# Fitting a Minibinder to a Pentapeptide Repeat Protein

The surface that the binder covers is a set of neighboring strands and their adjoining loops, where leucine and phenylalanine lie among many charged side chains. It belongs to a pentapeptide repeat-containing protein from Terrisporobacter, and the target sequence may be one domain of that protein.

Target: MSNLKKIQKPKININLEVINTVDDFLELIEEDEKICDKLIENIDIPTMDESRLSFDSCVFKNVNFENCTFRYIDLLDVIFEKCDLSNIDFSEGSIFRTEFVNCKMIGCKIEDAHLKDCLFKNILGDYSSFAFSKLNKVSFEGSSFASSVFMEVKNKYLNFDDCDFKKTVFTRTYLEDVNLSNCEIDGIEIGIPELYKAKVNASQGLELVRLIGLIVE

Starting binder, 63 residues: MKKLTEEQKQIVRDIIKELYPEEMSPEDFKEVFDAAVEEISEFGPPAFYYGIVRYVLKDFENR

A model of the two together, with the target as the first chain:
Amino acid sequence: MSNLKKIQKPKININLEVINTVDDFLELIEEDEKICDKLIENIDIPTMDESRLSFDSCVFKNVNFENCTFRYIDLLDVIFEKCDLSNIDFSEGSIFRTEFVNCKMIGCKIEDAHLKDCLFKNILGDYSSFAFSKLNKVSFEGSSFASSVFMEVKNKYLNFDDCDFKKTVFTRTYLEDVNLSNCEIDGIEIGIPELYKAKVNASQGLELVRLIGLIVE
Amino acid sequence: MKKLTEEQKQIVRDIIKELYPEEMSPEDFKEVFDAAVEEISEFGPPAFYYGIVRYVLKDFENR
């Protein structure tokens, strides 16, 4: 009965080809086809701009991307572990059954994207943006997204657990049934309709009543 | 829920045949098509059709 609320994990094949040099990675990128069954590890990828890259059954482990632009990326069954994705642009991407674990994602852009069955765990994602994205069965856990943007996000089965959203913009993002009670929400920008049926703790509730014009002394 | 036009539906059918060129029974094709259309109708402009169909086909192939 819980299948509709359970986030599917990445389906990674057991035999992955190891890619551990930049030259080998760049060779994969030069091909106009789907990149499958790779373990890409321990490399620093230089600044590049590549549209419509497609990864399937891939693991990125300890990979640093230097301000890469990967618009329209297609990620299916992918894991990023211990990666630096700061300032990466995944805008307009399709991101399915993908996990980001122990990653730095400062200033990353995942705008106008479609995410389904995704996990963001132990992320440093301050100043990132998910604006105008669609999130279906997506969980953010143990992560910092201070001063980030979640404006006009459509969501279903969105989970926040132990996250820092200090000064985060949630304008026009509806948080019905989303539990914020163990998150930091000081200074979030959000409207009253967006908070309908959101779950908060008592201290958060006291702070949020300022939205209806109460002065709390 | 947004309904797809016949042109959009034809794009989905074409993508399914491109990504799964092997022959598929009418029943299986309908199952894949309906699953893709459902996800597209709720969340997806045309830019996401390939990703959505790949997602649906991978689940279909693993059943």

All structures and changes in binding described here come from prediction, not measurement. Each round mutates the running best and is compared with it.

At the start, E39 and F43 on binder helix 2 lie against target H114, and F48 reaches the same residue from the following loop. Binder helix 3 crosses target L76 and F96, with R54, K58 and D59 forming salt bridges nearby.

## The loop and its flanking helices

Round 1 introduces A47→H and G51→P, and predicted binding improves. Binder A47 makes no lasting contact, whereas the histidine reaches target Y72 and E92. Binder G51 only grazes the target, whereas the proline ring rests against target D74 and S94. Both mutations plausibly fill empty space, though their shares cannot be separated. Both are carried forward.

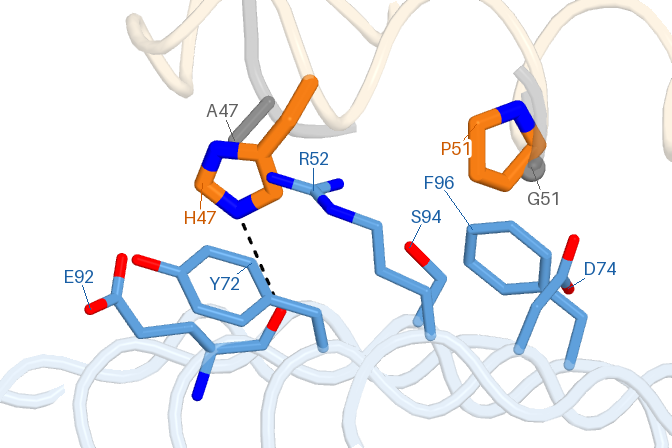
Binder mutations G51→P and A47→H near target Y72, D74, E92 and S94, with old side chains gray, new ones orange and target residues blue. Each close-up shows one of several predicted models, with close polar atoms joined by dashes; the text counts only contacts that most of the models share.

In round 2's F43→Y and H47→V variant, the binder's predicted hold on the target is weaker. Binder F43 lies against target A113, H114, S133 and K134, where an added hydroxyl may be hard to accommodate, and valine may fall short of the surface H47 reaches. The variant cannot be placed reliably, so both explanations are tentative.

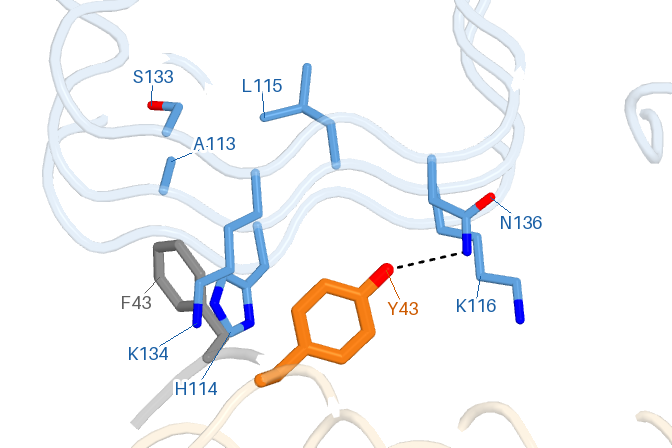
Binder F43→Y near target A113, H114, S133 and K134.

Round 3 puts E39→K and F48→Y on the binder, and computed binding drops sharply, leaving no trustworthy model of the complex. Binder E39 forms a salt bridge with target K116 and hydrogen bonds with target H114 and N136. A lysine would presumably turn that attraction into repulsion, but the hydroxyl added at position 48 may also contribute.

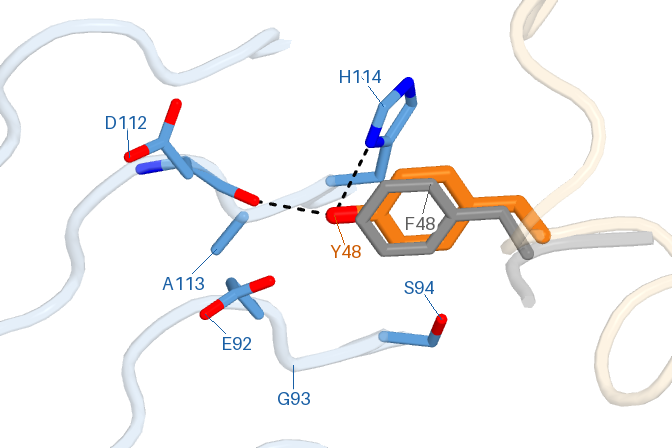
Binder F48→Y near target E92, S94, A113 and H114.

With E38→S, E39→M, F48→L and R54→Y in round 4, the binder is predicted to bind far less tightly, and its position is uncertain. Binder E38 only brushes target K156, but the other mutations remove the charge facing target K116, the ring against target H114 and the arginine paired with target D74. Any of these losses could matter.

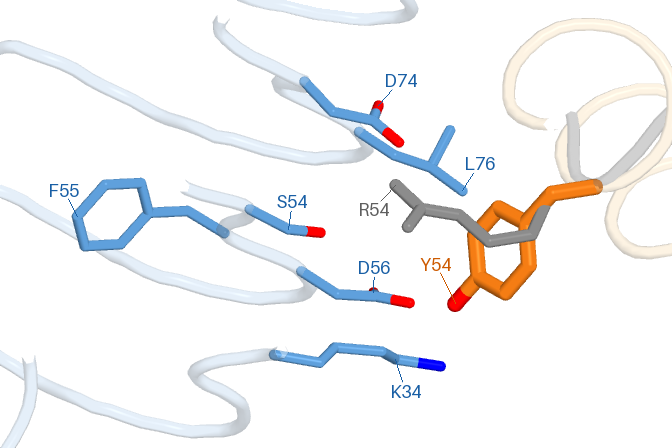
Binder R54→Y, laid onto the earlier design's pose, near target K34, S54, D56, D74 and L76.

Owing to E39→A and Y55→N in round 5, the modelled complex weakens greatly and has no dependable arrangement. Binder Y55 covers target L76, F96, R97 and K116 while hydrogen bonding to target Q8 and D117. Asparagine is probably too short for this double role, and alanine cannot replace the polar bonds of binder E39.

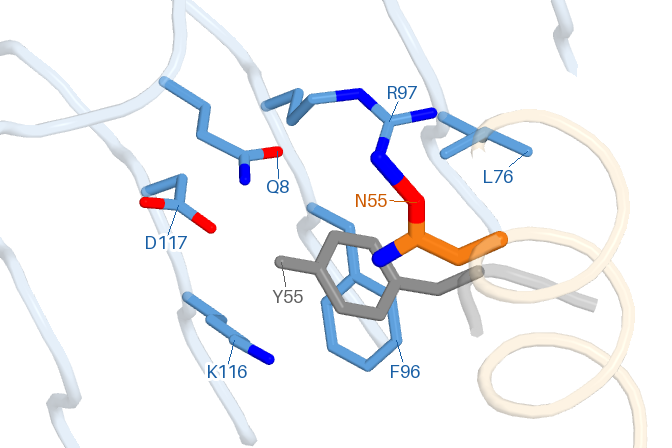
Binder Y55→N near target Q8, L76, F96, R97, K116 and D117.

For F48→I alone, in round 6, the prediction is impaired binding. The phenylalanine spans target E92, S94, A113 and H114, but isoleucine keeps only H114. Binder E39 also loses its contact with that histidine, and new contacts from binder F43 and P45 apparently do not compensate. Hydrophobicity alone seems insufficient here, and the ring's shape probably matters.

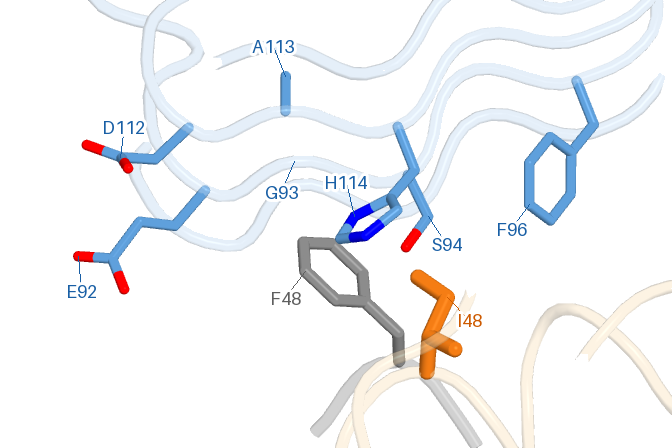
Binder F48→I near target E92, S94, A113 and H114.

Round 7 combines E38→D, E39→S, F48→W and R54→H, and predicted binding weakens. No reliable placement emerges. Tryptophan keeps an aromatic ring at position 48 but may be too bulky, while serine and histidine are unlikely to preserve the salt bridges to target K116 and D74.

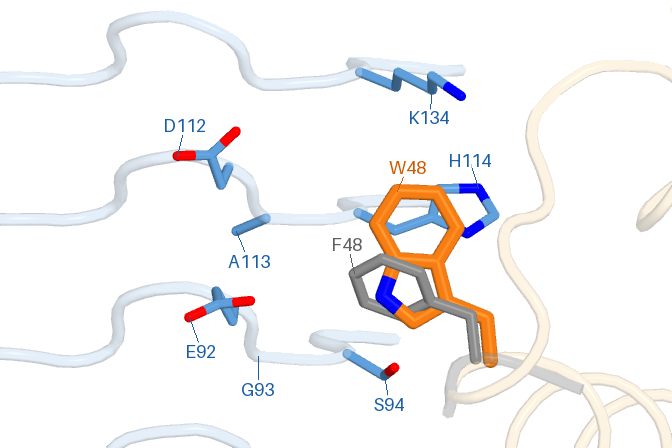
Binder F48→W near target E92, S94, A113 and H114.

In round 8's E39→N variant, the computed hold on the target is weaker. Asparagine still hydrogen bonds to target K116, but the salt bridge and the bonds to target H114 and N136 disappear. Binder F43 also slips off target A113 and S133. This isolated mutation suggests that position 39 needs glutamate's charge, its reach or both.

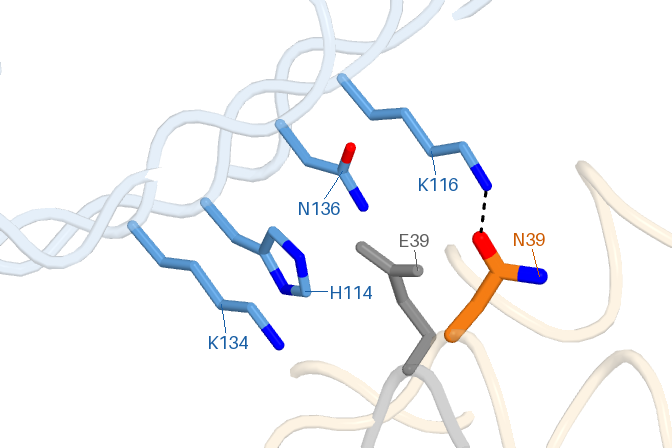
Binder E39→N near target H114, K116 and N136.

## Helix 3, helix 2 and positions behind them

Round 9 places I52→V on the binder, and predicted binding rises. Isoleucine touches target F96 and H114, while valine, one carbon smaller, touches only F96. The shorter side chain may ease crowding, although the contacts do not establish this. V52 joins the running best.

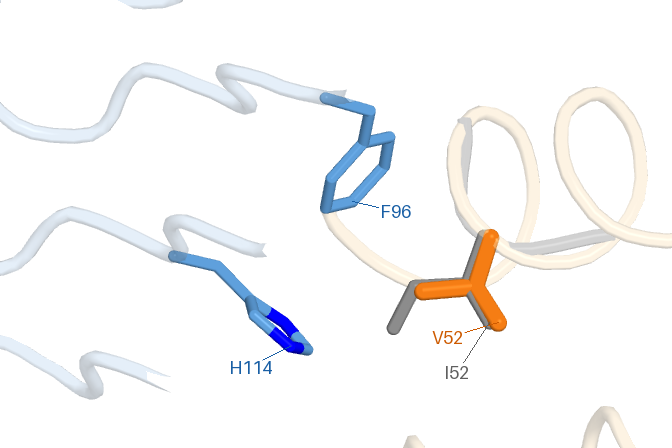
Binder I52→V near target F96 and H114.

With V12→I and E42→I in round 10, the binder is expected to bind less tightly. Binder position 12 makes no persistent target contact in either form. Position 42 trades a salt bridge with target K156 for nonpolar contact with target K134. That trade may be unfavorable in this background, but neither mutation is tested alone.

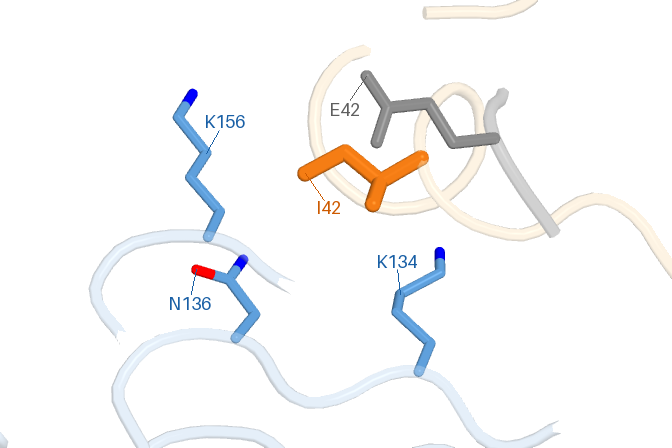
Binder E42→I near target K134, N136 and K156.

Owing to E42→N, P51→M, R54→P and Y55→D in round 11, the predicted complex weakens severely and cannot be positioned with confidence. Proline at position 54 removes salt bridges to target D56 and D74 and may distort helix 3. Aspartate at 55 replaces a broad ring with a negative charge near target D117. The effects at positions 42 and 51 cannot be separated from these.

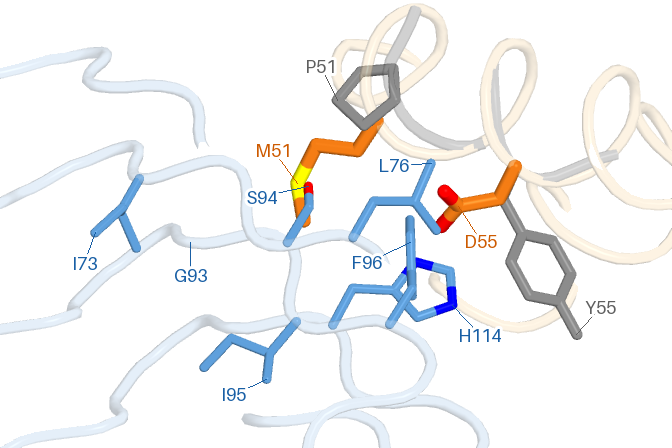
Binder Y55→D and P51→M, laid onto the earlier design's pose, near target L76, S94, F96 and H114.

For round 12's I11→E, E42→I, V56→F and N62→L, the model indicates improved binding. Binder L62 settles against target K11, which asparagine only skims, perhaps because leucine suits the hydrocarbon stem of lysine. Binder F56 just reaches target K116, and binder position 11 stays out of contact. Binder I42 gives up the salt bridge to target K156, and a backbone hydrogen bond links it to target K154. Since E42→I also appears in round 10, that bridge seems dispensable in the right company. All four mutations are kept, with no separate credit.

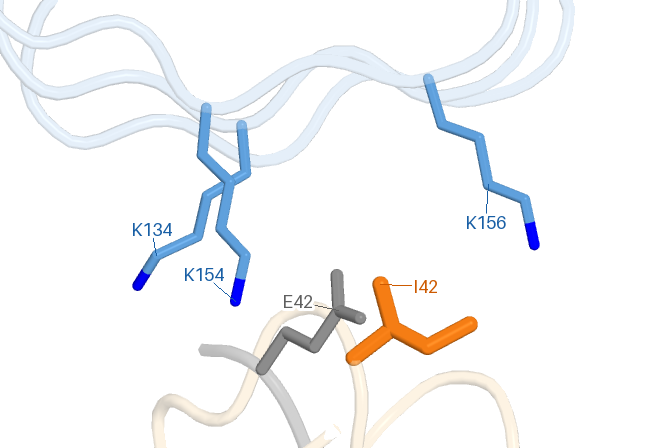
Binder E42→I near target K134, K154 and K156.

Round 13 tests Y49→I, and predicted binding is essentially unchanged. Neither side chain holds a contact with the target, which may explain the tolerance. A hydrogen bond appears between binder R54 and target S54 without evident benefit, and Y49 stays.

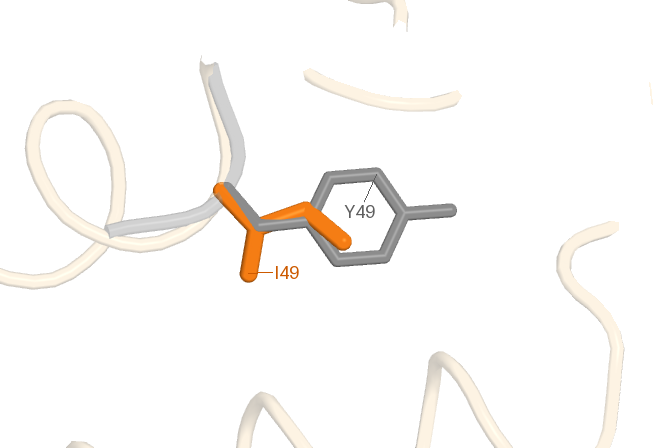
Binder Y49→I, with no target residue close enough to be drawn.

In round 14's P45→Q and Y55→K variant, the predicted hold is much weaker. Binder position 45 only grazes target K134 in either form. Lysine at 55 still lies along target F96, R97 and K116 and gains a hydrogen bond to target Q8. However, it loses tyrosine's bonds to target R97 and D117 and puts a positive charge beside R97. Repulsion is a plausible cause, though losing proline may also loosen the loop.

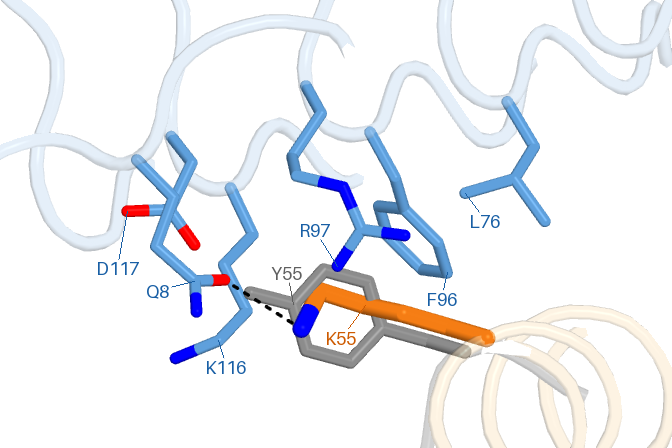
Binder Y55→K near target Q8, F96, R97, K116 and D117.

Round 15 puts V12→I and L57→V on the binder, and computed binding rises substantially. Neither position is in steady contact with the target, before or after. Elsewhere, the backbone of binder G44 and P45 gains hydrogen bonds to target K134, and binder F43 reaches target N155. Binder F43 and F48 both leave target H114, and binder P51 leaves target F96. One side chain growing as another shrinks may repack the binder and reseat its loop, but this is an inference. Both mutations are carried forward.

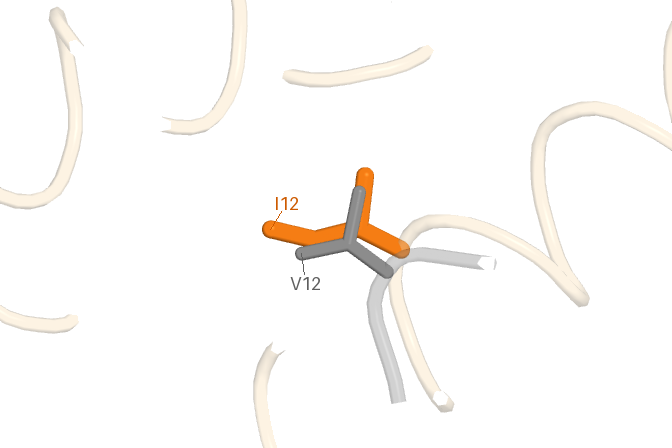
Binder V12→I, with no target residue close enough to be drawn.

With P51→Q in round 16, the binder is predicted to bind about as tightly. Glutamine keeps the contacts with target D74 and S94 and adds a hydrogen bond to S94. Binder R54 gains a salt bridge to target D56 but loses its bond to target S54, and binder V52 leaves target F96. Gains and losses seem to cancel, and P51 stays.

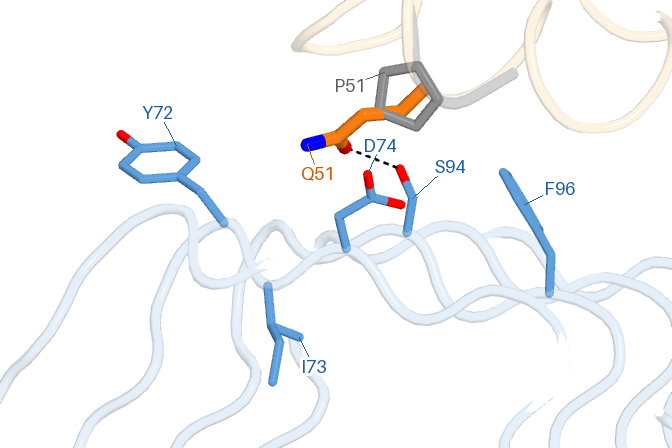
Binder P51→Q near target D74, S94 and F96.

Owing to I40→L and Y50→R in round 17, the modelled complex weakens. Neither binder position contacts the target consistently, so the effect is probably indirect. Binder F43 returns to target H114, losing its backbone bond to target K134 and its contacts with target L135 and N155.

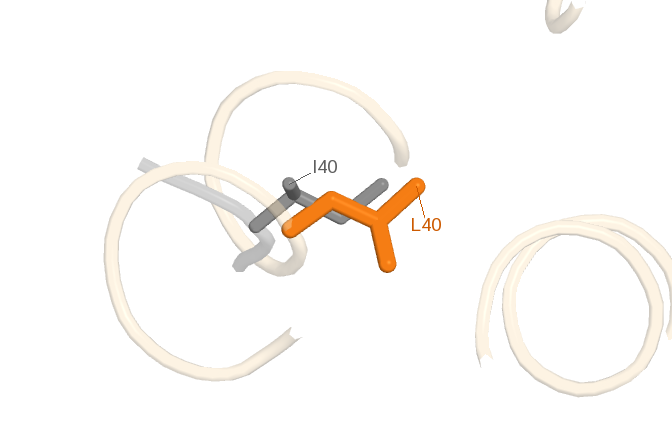
Binder I40→L, with no target residue close enough to be drawn.

For L62→M in round 18, the prediction is impaired binding. Both side chains rest against target K11, so the local contact does not explain the result. Farther away, the shifts of round 15 largely reverse: binder G44 and P45 lose their bonds to target K134, F43 leaves target N155, and F48 returns to target H114.

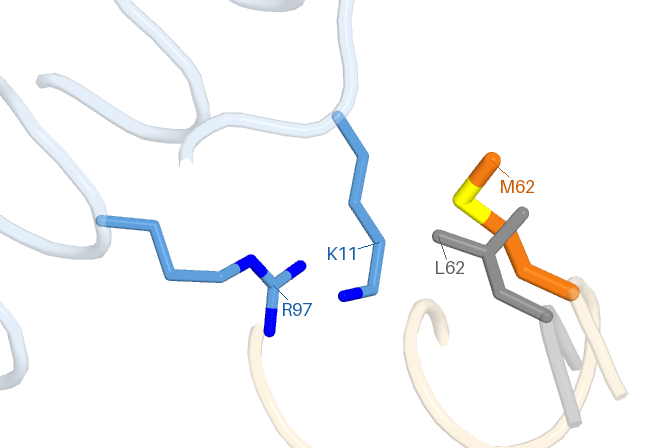
Binder L62→M near target K11 and R97.

## The whole interface

The best design overall comes from round 15 and carries I11→E, V12→I, E42→I, A47→H, G51→P, I52→V, V56→F, L57→V and N62→L. It is predicted to bind far better than the starting design, and its interface is modelled with confidence.

Final binder: MKKLTEEQKQEIRDIIKELYPEEMSPEDFKEVFDAAVEEISIFGPPHFYYPVVRYFVKDFELR

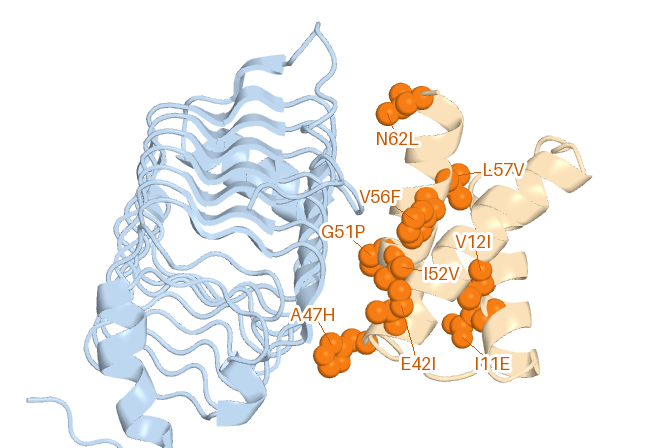
The whole final complex, with the target pale blue, the binder pale orange and side chains that differ from the start shown as orange spheres.

On binder helix 2, the predictions favor glutamate at 39, facing target H114, K116 and N136, and phenylalanine at 43, against target K134 to N136, K154 and N155. They favor a loop whose backbone bonds to target K134, with histidine at 47 reaching target E92 and D112. Position 48 does best with phenylalanine, which ends up against target R52 and Y72.

On binder helix 3, proline and glutamine serve about equally at 51, and valine is preferred to isoleucine at 52, beside target F96. Tyrosine at 55 covers target F96, R97 and K116 and bonds to target D117. Leucine is preferred to methionine at 62, against target K11. Binder R54 and K58 complement target D74, D56 and D77, and binder D59 pairs with target R97, although K58 and D59 are never varied.

The predictions argue against removing the charge at binder position 39 or the ring at 48. Replacing binder F43, R54 or Y55 also accompanies weaker predicted binding, though always alongside other mutations. Finally, they favor I12 and V57 together, a reminder that residues away from the target may govern how the binding face sits.